The binder covered a mixed surface on CutA, a divalent-cation tolerance protein from Bacillota: strands bearing exposed tryptophans, a loop with backbone groups free for hydrogen bonding, and the lysine-rich start of a helix.

Target sequence: MKYCMIEVAFGIKKEANKAVDELLNKRLVASCQILESNSIWNWKQKREQSKEYIVLMKTQFYLQNKIYNVIKNIHSYECFEFAVFELSSCNEDYLNWIESETNK

Starting minibinder, 94 residues: HRETLERFLAEARASRSMAELARVFARAKRFVERNLPPSAYGSSSGWAGGAPQRAPGLYALERMLAEPVDDPDPELLDDVRAVVARLIRRIIAA

The two are predicted to dock like this:
């Protein structure tokens, strides 16, 4: 059983909160953290910057497509940051927690 | 069409309520739909054949702005204002 952290960036905090609520209610994630960021990137040779809200999710790897679809239906961006980080190591009791809290 | 879009951008940045911002957005949306090809604002597959990083969706924003907002929420207004402004600015640059 593979476990992961998934990272998503939102431009609107209300959307991040709605996504967290839906994902937890559907048991697609075990836990979420919302961090505020100052995001900085280039777009067409210009430096852009924005306040964003980074959601870090802990879940099972096989759930990532269902999670993506939930977030896509909420997100106001057409292309949004959705990155899956497989956990190479994590304490066993936390992994057991993730499995117990997520739907199969 | 640049001068008109720059006027919408200034109005969006000056908006002081969700209702005001929604009205500016609706006018900007109508203008771009009537005057620009869909590739200029990403209505079907993204901006000019690419996945536009952090590009606001015209219709996703329309859907979000159609939801009722009963409470004053300056953080929500700040967030939505920034995202609407980015959309308009990117259309100008396209």
């Amino acid at each position: 059983m593979k476990y992961c952290m998934i990272e998503v960036a939102f431009g609107i905090k209300k959307e991040a909160n709605k996504a967290v609520d839906e994902l937890l209610n559907k048991r697609l994630v075990a836990s979420c953290q919302i961090l505020e960021s100052n995001s900085i990137w280039n777009w067409k040779q210009k430096r852009e910057q924005s306040k964003e809200y980074i959601v870090l999710m802990k879940t099972q790897f096989y759930l990532q497509n269902k999670i993506y679809n939930v977030i896509k239906n909420i997100h106001s961006y057409e292309c949004f940051e959705f990155a899956v980080f497989e956990l190479s190591s994590c304490n066993e009791d936390y992994l057991n927690w993730i499995e117990s809290e997520t739907n199969k | 069409h640049r001068e008109t879009l720059e006027r919408f951008l200034a109005e969006a940045r000056a908006s002081r309520s969700m209702a005001e911002l929604a009205r500016v957005f609706a006018r900007a949306k109508r203008f771009v739909e009537r005057n620009l090809p869909p590739s200029a604002y990403g209505s079907s597959s993204g901006w000019a054949g690419g996945a536009p990083q952090r590009a606001p969706g015209l219709y996703a924003l329309e859907r979000m702005l159609a939801e009722p907002v009963d409470d004053p929420d300056p953080e929500l207004l700040d967030d939505v204002r920034a995202v609407v402004a980015r959309l308009i600015r990117r259309i100008i640059a396209a």

The binder's helix 4 ran from target I12 to target W41 and W43, while the loop before its helix 3 followed target residues S76 to C79. All structures and binding outcomes here were computed, and none was measured. Each mutant was built on the template, meaning the best design so far, and its edits were carried forward only if it became the new template.

## Mutant 1: D79E/R90F

In helix 4, binder D79 lay against target I12 and Y53 and hydrogen-bonded to Y53 and the K13 backbone. Binder R90 rested on target W43 and formed a salt bridge with E48. Following D79E/R90F, the binder was predicted to bind less tightly. The glutamate kept the aspartate's contacts, and the phenylalanine kept W43 but not E48. The lost salt bridge or shifted contacts along helix 4 may have been responsible.

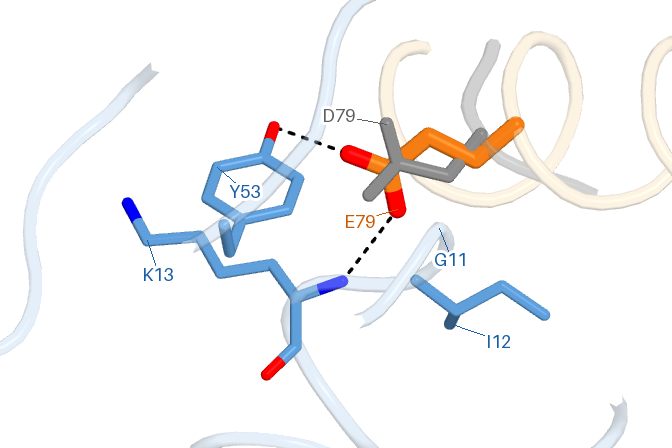
D79E beside target I12, K13 and Y53, with the old side chain gray, the new one orange and target residues blue. Here and below, any dashes link polar atoms that lie close in one sampled model; only those that persist from model to model count as bonds in the text.

## Mutant 2: E67A

Binder E67, in helix 3, formed a salt bridge with target K18. Against the template, E67A likely tied on predicted binding. Alanine made no lasting contact, so the bridge was probably worth little, as is common for charge pairs exposed to water.

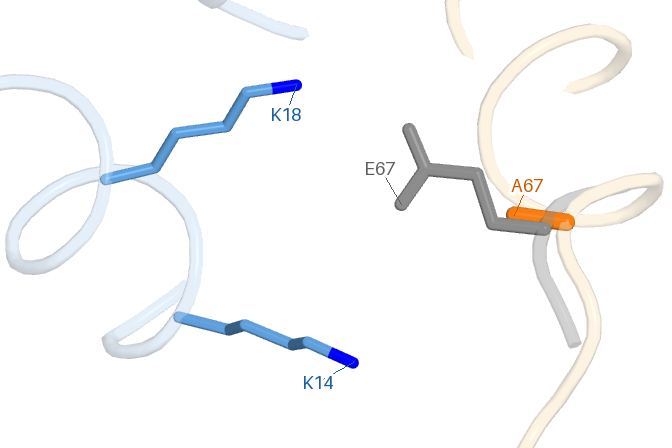
E67A with target K14 and K18.

## Mutant 3: V69W/R90E

Binder loop residue V69 grazed target K14, and binder R90 engaged target W43 and E48. With V69W/R90E introduced, predicted affinity fell sharply. No reliable bound arrangement emerged. Glutamate may have repelled E48, though the bulky tryptophan could also have interfered.

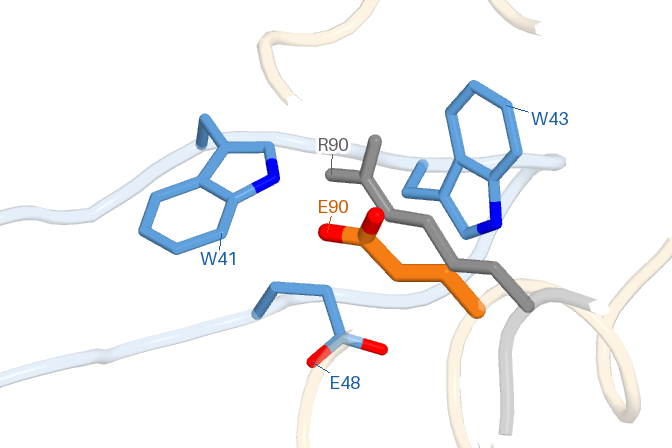
R90E with target W41, W43 and E48.

## Mutant 4: Q53E/D79T

Binder loop residue Q53 brushed target C79, while binder D79 held target I12, K13 and Y53. Here Q53E/D79T greatly lowered modelled binding, and the binder could not be placed with confidence. Threonine may have been too short for aspartate's hydrogen bonds, or the new glutamate unwelcome near an acidic target loop.

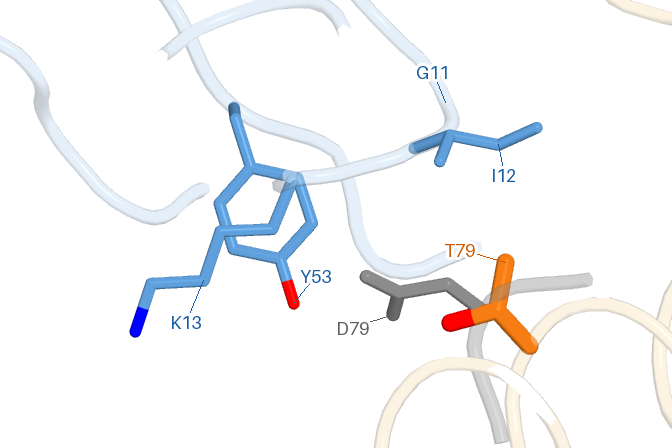
D79T with target I12, K13 and Y53.

## Mutant 5: G57L/A94S

Binder loop residue G57 shared a backbone hydrogen bond with target S76, and the binder's terminal A94 just reached target K44. Predicted binding after G57L/A94S was much reduced. There was no trustworthy complex to inspect, but glycine allows close approaches and backbone angles that leucine does not, making G57L the likelier cause.

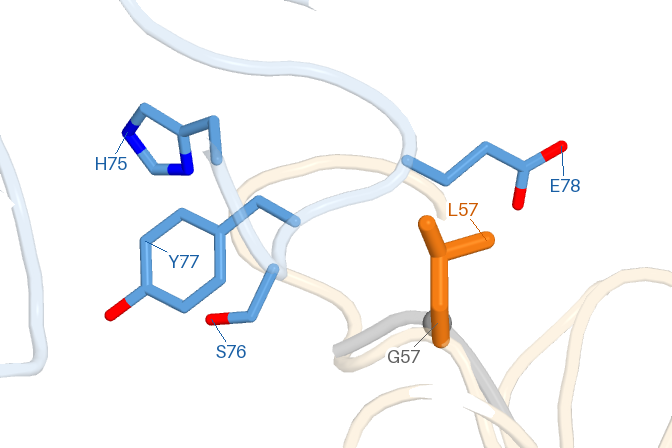
G57L with target H75, S76, Y77 and E78.

## Mutant 6: R54I

Binder loop residue R54 lay against target W41, E52 and Y77, formed salt bridges with E52 and E81, and bonded backbone to backbone with C79. Following R54I, the binder was expected to hold the target less tightly. Of those partners, isoleucine retained only Y77. This aromatic, acidic site appeared to need a long side chain with a positive tip.

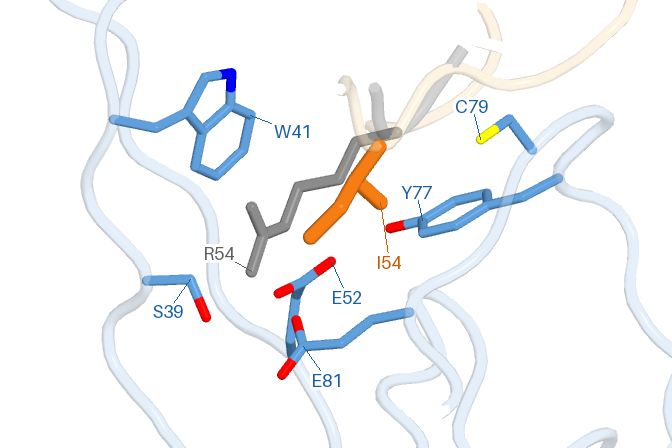
R54I with target W41, E52, Y77, C79 and E81.

## Mutant 7: L76M

Binder L76, in helix 4, leaned on target K14. Against the template, L76M was a likely tie in computed binding. Methionine made the same contact, suggesting that either nonpolar side chain could cover the lysine's hydrocarbon stem.

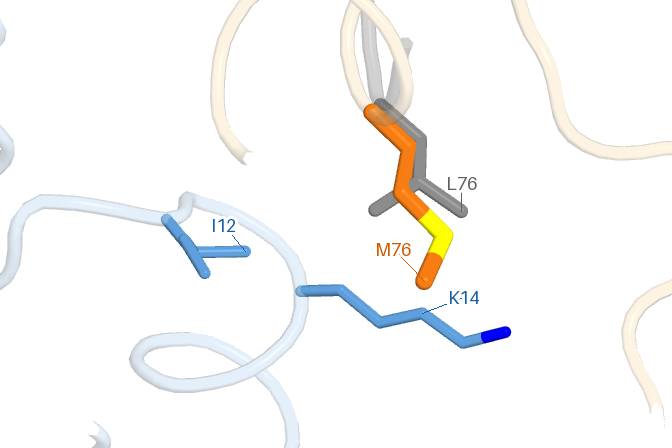
L76M with target I12 and K14.

## Mutant 8: Q53P/R90Y

Binder Q53 scarcely met target C79, and binder R90 lay on target W43 while pairing with E48. With Q53P/R90Y introduced, predicted affinity rose, and this mutant became the template. Tyrosine gave up the salt bridge but stayed on W43 and hydrogen-bonded to target W41. Proline lightly touched both tryptophans and C79. A ring with a hydroxyl, which phenylalanine lacked, plausibly suited the tryptophans, and proline may have stiffened the loop, but neither edit was tested alone.

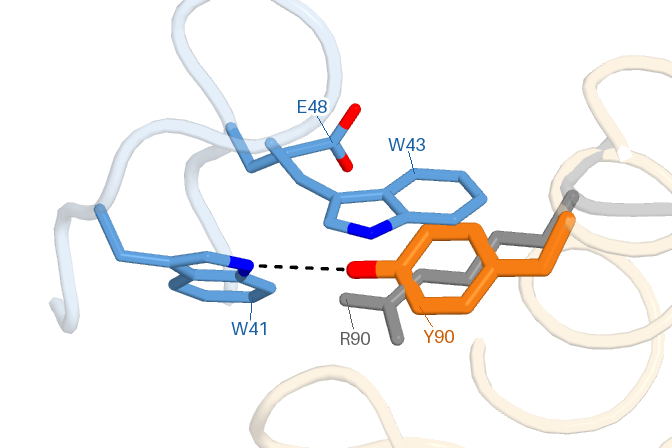
R90Y with target W41, W43 and E48.

## Mutant 9: R86V/Y90I

In helix 4, binder R86 rested on target W41 and hydrogen-bonded to S50 and Y77, while binder Y90 engaged both target tryptophans. Here R86V/Y90I lowered predicted binding. Valine hardly reached W41 and S50, isoleucine kept only W43, and binder G57 and A60 lost hold of target S76. The shorter, nonpolar side chains probably suffered from being unable to replace the hydrogen bonds.

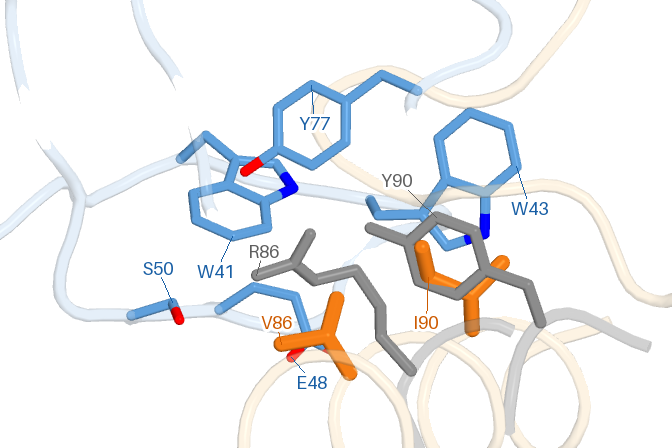
R86V/Y90I with target W41, W43, S50 and Y77.

## Mutant 10: W47H/Y90N

Binder loop residue W47 skimmed target E78, and binder Y90 contacted target W41 and W43. Binding after W47H/Y90N was predicted to be reduced. Histidine found no stable partner, asparagine only grazed W43, and binder A93 came away from that tryptophan. Poorer coverage of W43 was a likely cause, though W47H may have contributed.

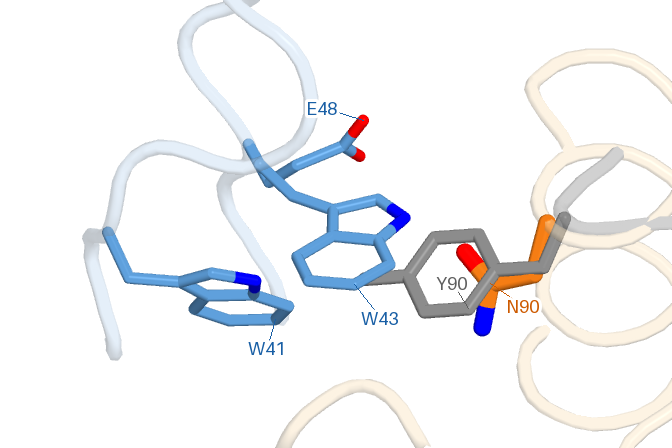
Y90N with target W41, W43 and E48.

## Mutant 11: S43W/P52F

Among the binder's loop residues, S43 had no persistent contact and P52 sat on target W43. Following S43W/P52F, the binder was predicted to bind about as tightly as the template. Phenylalanine took over proline's contact, and the new tryptophan merely brushed target E78. The added bulk apparently found little more to cover.

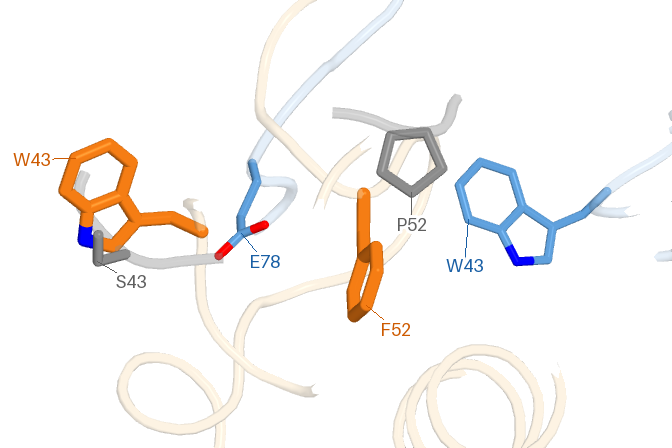
S43W/P52F with target W43 and E78.

## Mutant 12: G42N

Binder loop residue G42 faintly touched target E78. Against the template, G42N likely tied on modelled binding. Asparagine remained just as marginal, although binder S43 now lay against E78 and hydrogen-bonded to it. That bond may only have replaced one with water.

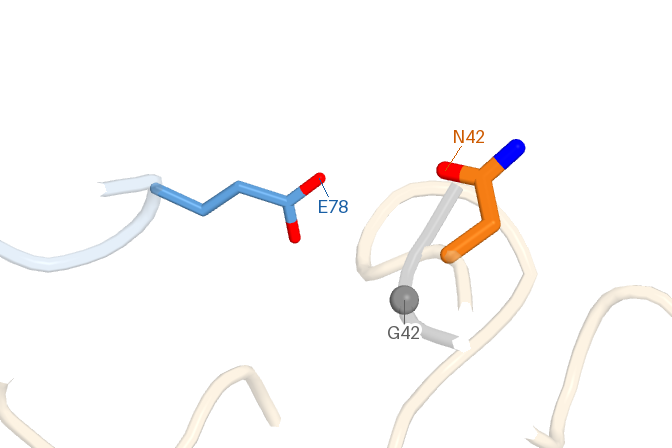
G42N with target E78.

## Mutant 13: R54Q/Y90V

Binder R54 reached target W41, Y77 and C79 and paired with E52 and E81, while binder Y90 spanned the target tryptophans. With R54Q/Y90V introduced, computed affinity fell. Glutamine preserved the aromatic contacts and backbone bond but neither salt bridge, and valine made no consistent contact. The missing charge, the missing ring or both could explain the drop.

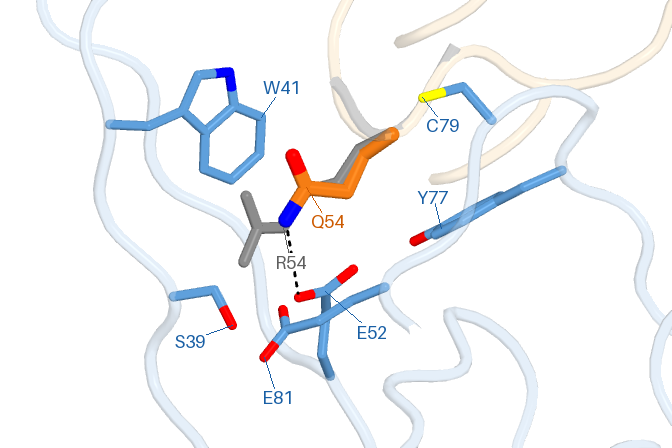
R54Q with target W41, E52, Y77, C79 and E81.

## Mutant 14: M64V

Binder M64, in helix 3, made glancing contact with target I12 and E15. Here M64V raised predicted binding and joined the template. Valine touched the same residues just as lightly, while binder E67 gained a salt bridge with target K14. A smaller side chain may have let the helix settle, but its own contacts did not explain the gain.

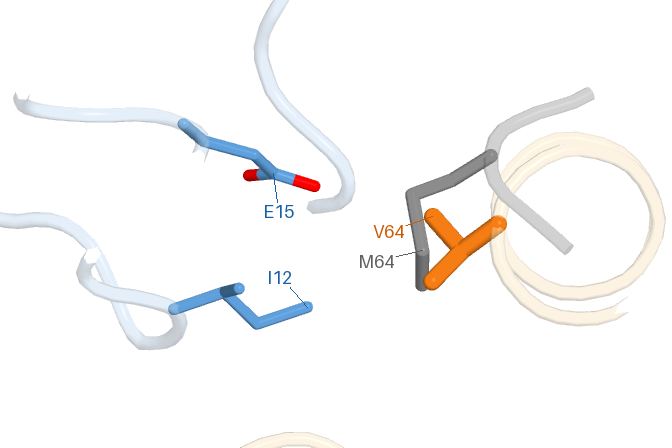
M64V with target I12 and E15.

## Mutant 15: A55L/P68N

Binder loop residue A55 shared a backbone hydrogen bond with target E78, and binder P68, in helix 3, had no regular partner. Predicted binding after A55L/P68N was improved, and both edits entered the template. Leucine kept the backbone bond and also nestled against E78. Asparagine hydrogen-bonded to target K14, whose salt bridge passed from binder E67 to D71. Either site could have supplied the benefit.

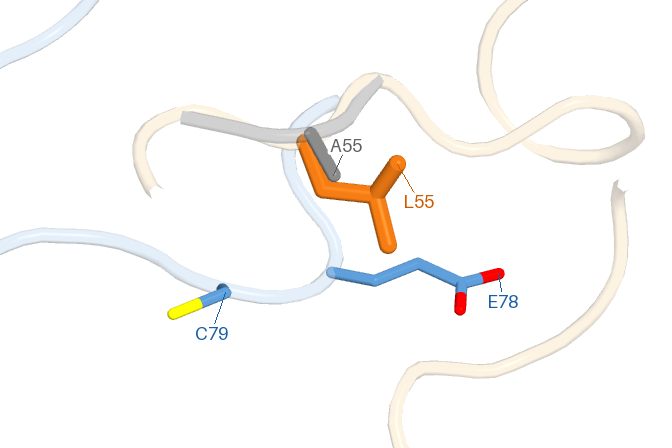
A55L with target E78 and C79.

## Mutant 16: G42E/L55A

Binder G42 now had no lasting contact, while binder L55 lay against target E78 and bonded to its backbone. Against the template, G42E/L55A likely tied on predicted binding. Alanine retained the backbone bond, and glutamate only skimmed E78. This hinted that P68N had mattered more than A55L, unless G42E masked a loss.

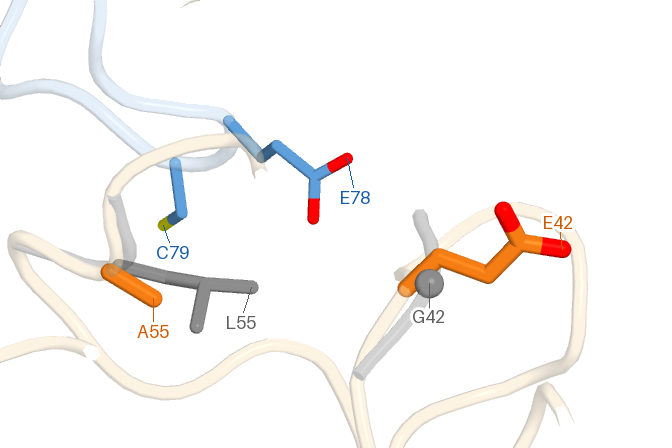
G42E/L55A with target E78 and C79.

## Mutant 17: A51Q

Binder loop residue A51 rested on target C79. With A51Q introduced, predicted affinity held about steady. Glutamine made the same contact, so its extra length and amide seemed to add nothing.

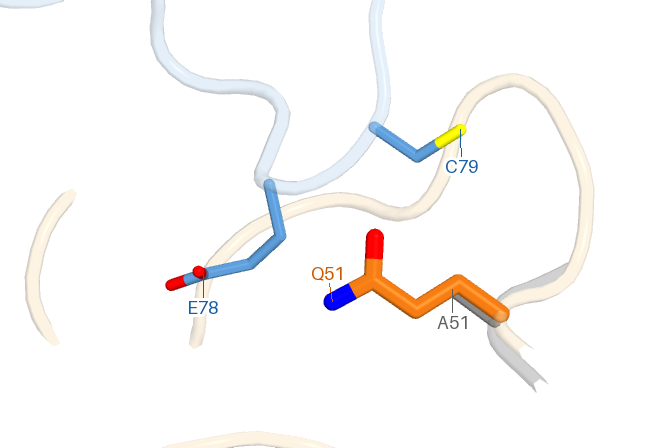
A51Q with target E78 and C79.

## The resulting design

The best design was mutant 15, carrying Q53P/A55L/M64V/P68N/R90Y. It was predicted to bind far better than the start, with a confidently modelled interface.

Final sequence: HRETLERFLAEARASRSMAELARVFARAKRFVERNLPPSAYGSSSGWAGGAPPRLPGLYALERVLAENVDDPDPELLDDVRAVVARLIRYIIAA

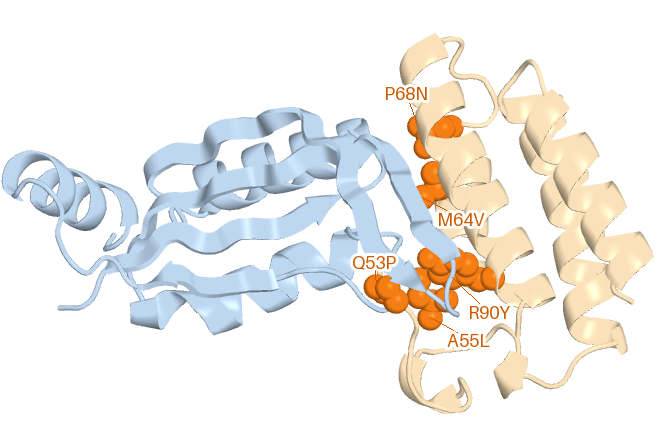
The whole final complex, with the target pale blue, the binder pale orange and side chains that differ from the start as orange spheres.

The predictions favored a binder anchored around the target's tryptophans. At binder position 54 they preferred arginine, which lay against target W41 and Y77 and paired with E52 and E81. At binder position 90 they pointed to tyrosine, covering target W43 and bonding to W41, in company with proline at binder position 53. Paired edits also supported keeping binder R86 and D79 for their hydrogen bonds, and G57 for its close approach to target S76.

In helix 3, the predictions favored valine at 64 and, less certainly, asparagine at 68 facing target K14. They were largely indifferent to the edits tried at binder positions 42, 43, 51, 52, 67 and 76. They argued against shorter, uncharged residues at 54 and, from paired edits only, against bulk at 57, an acidic or smaller residue at 90, valine at 86 and the replacements tried at 79.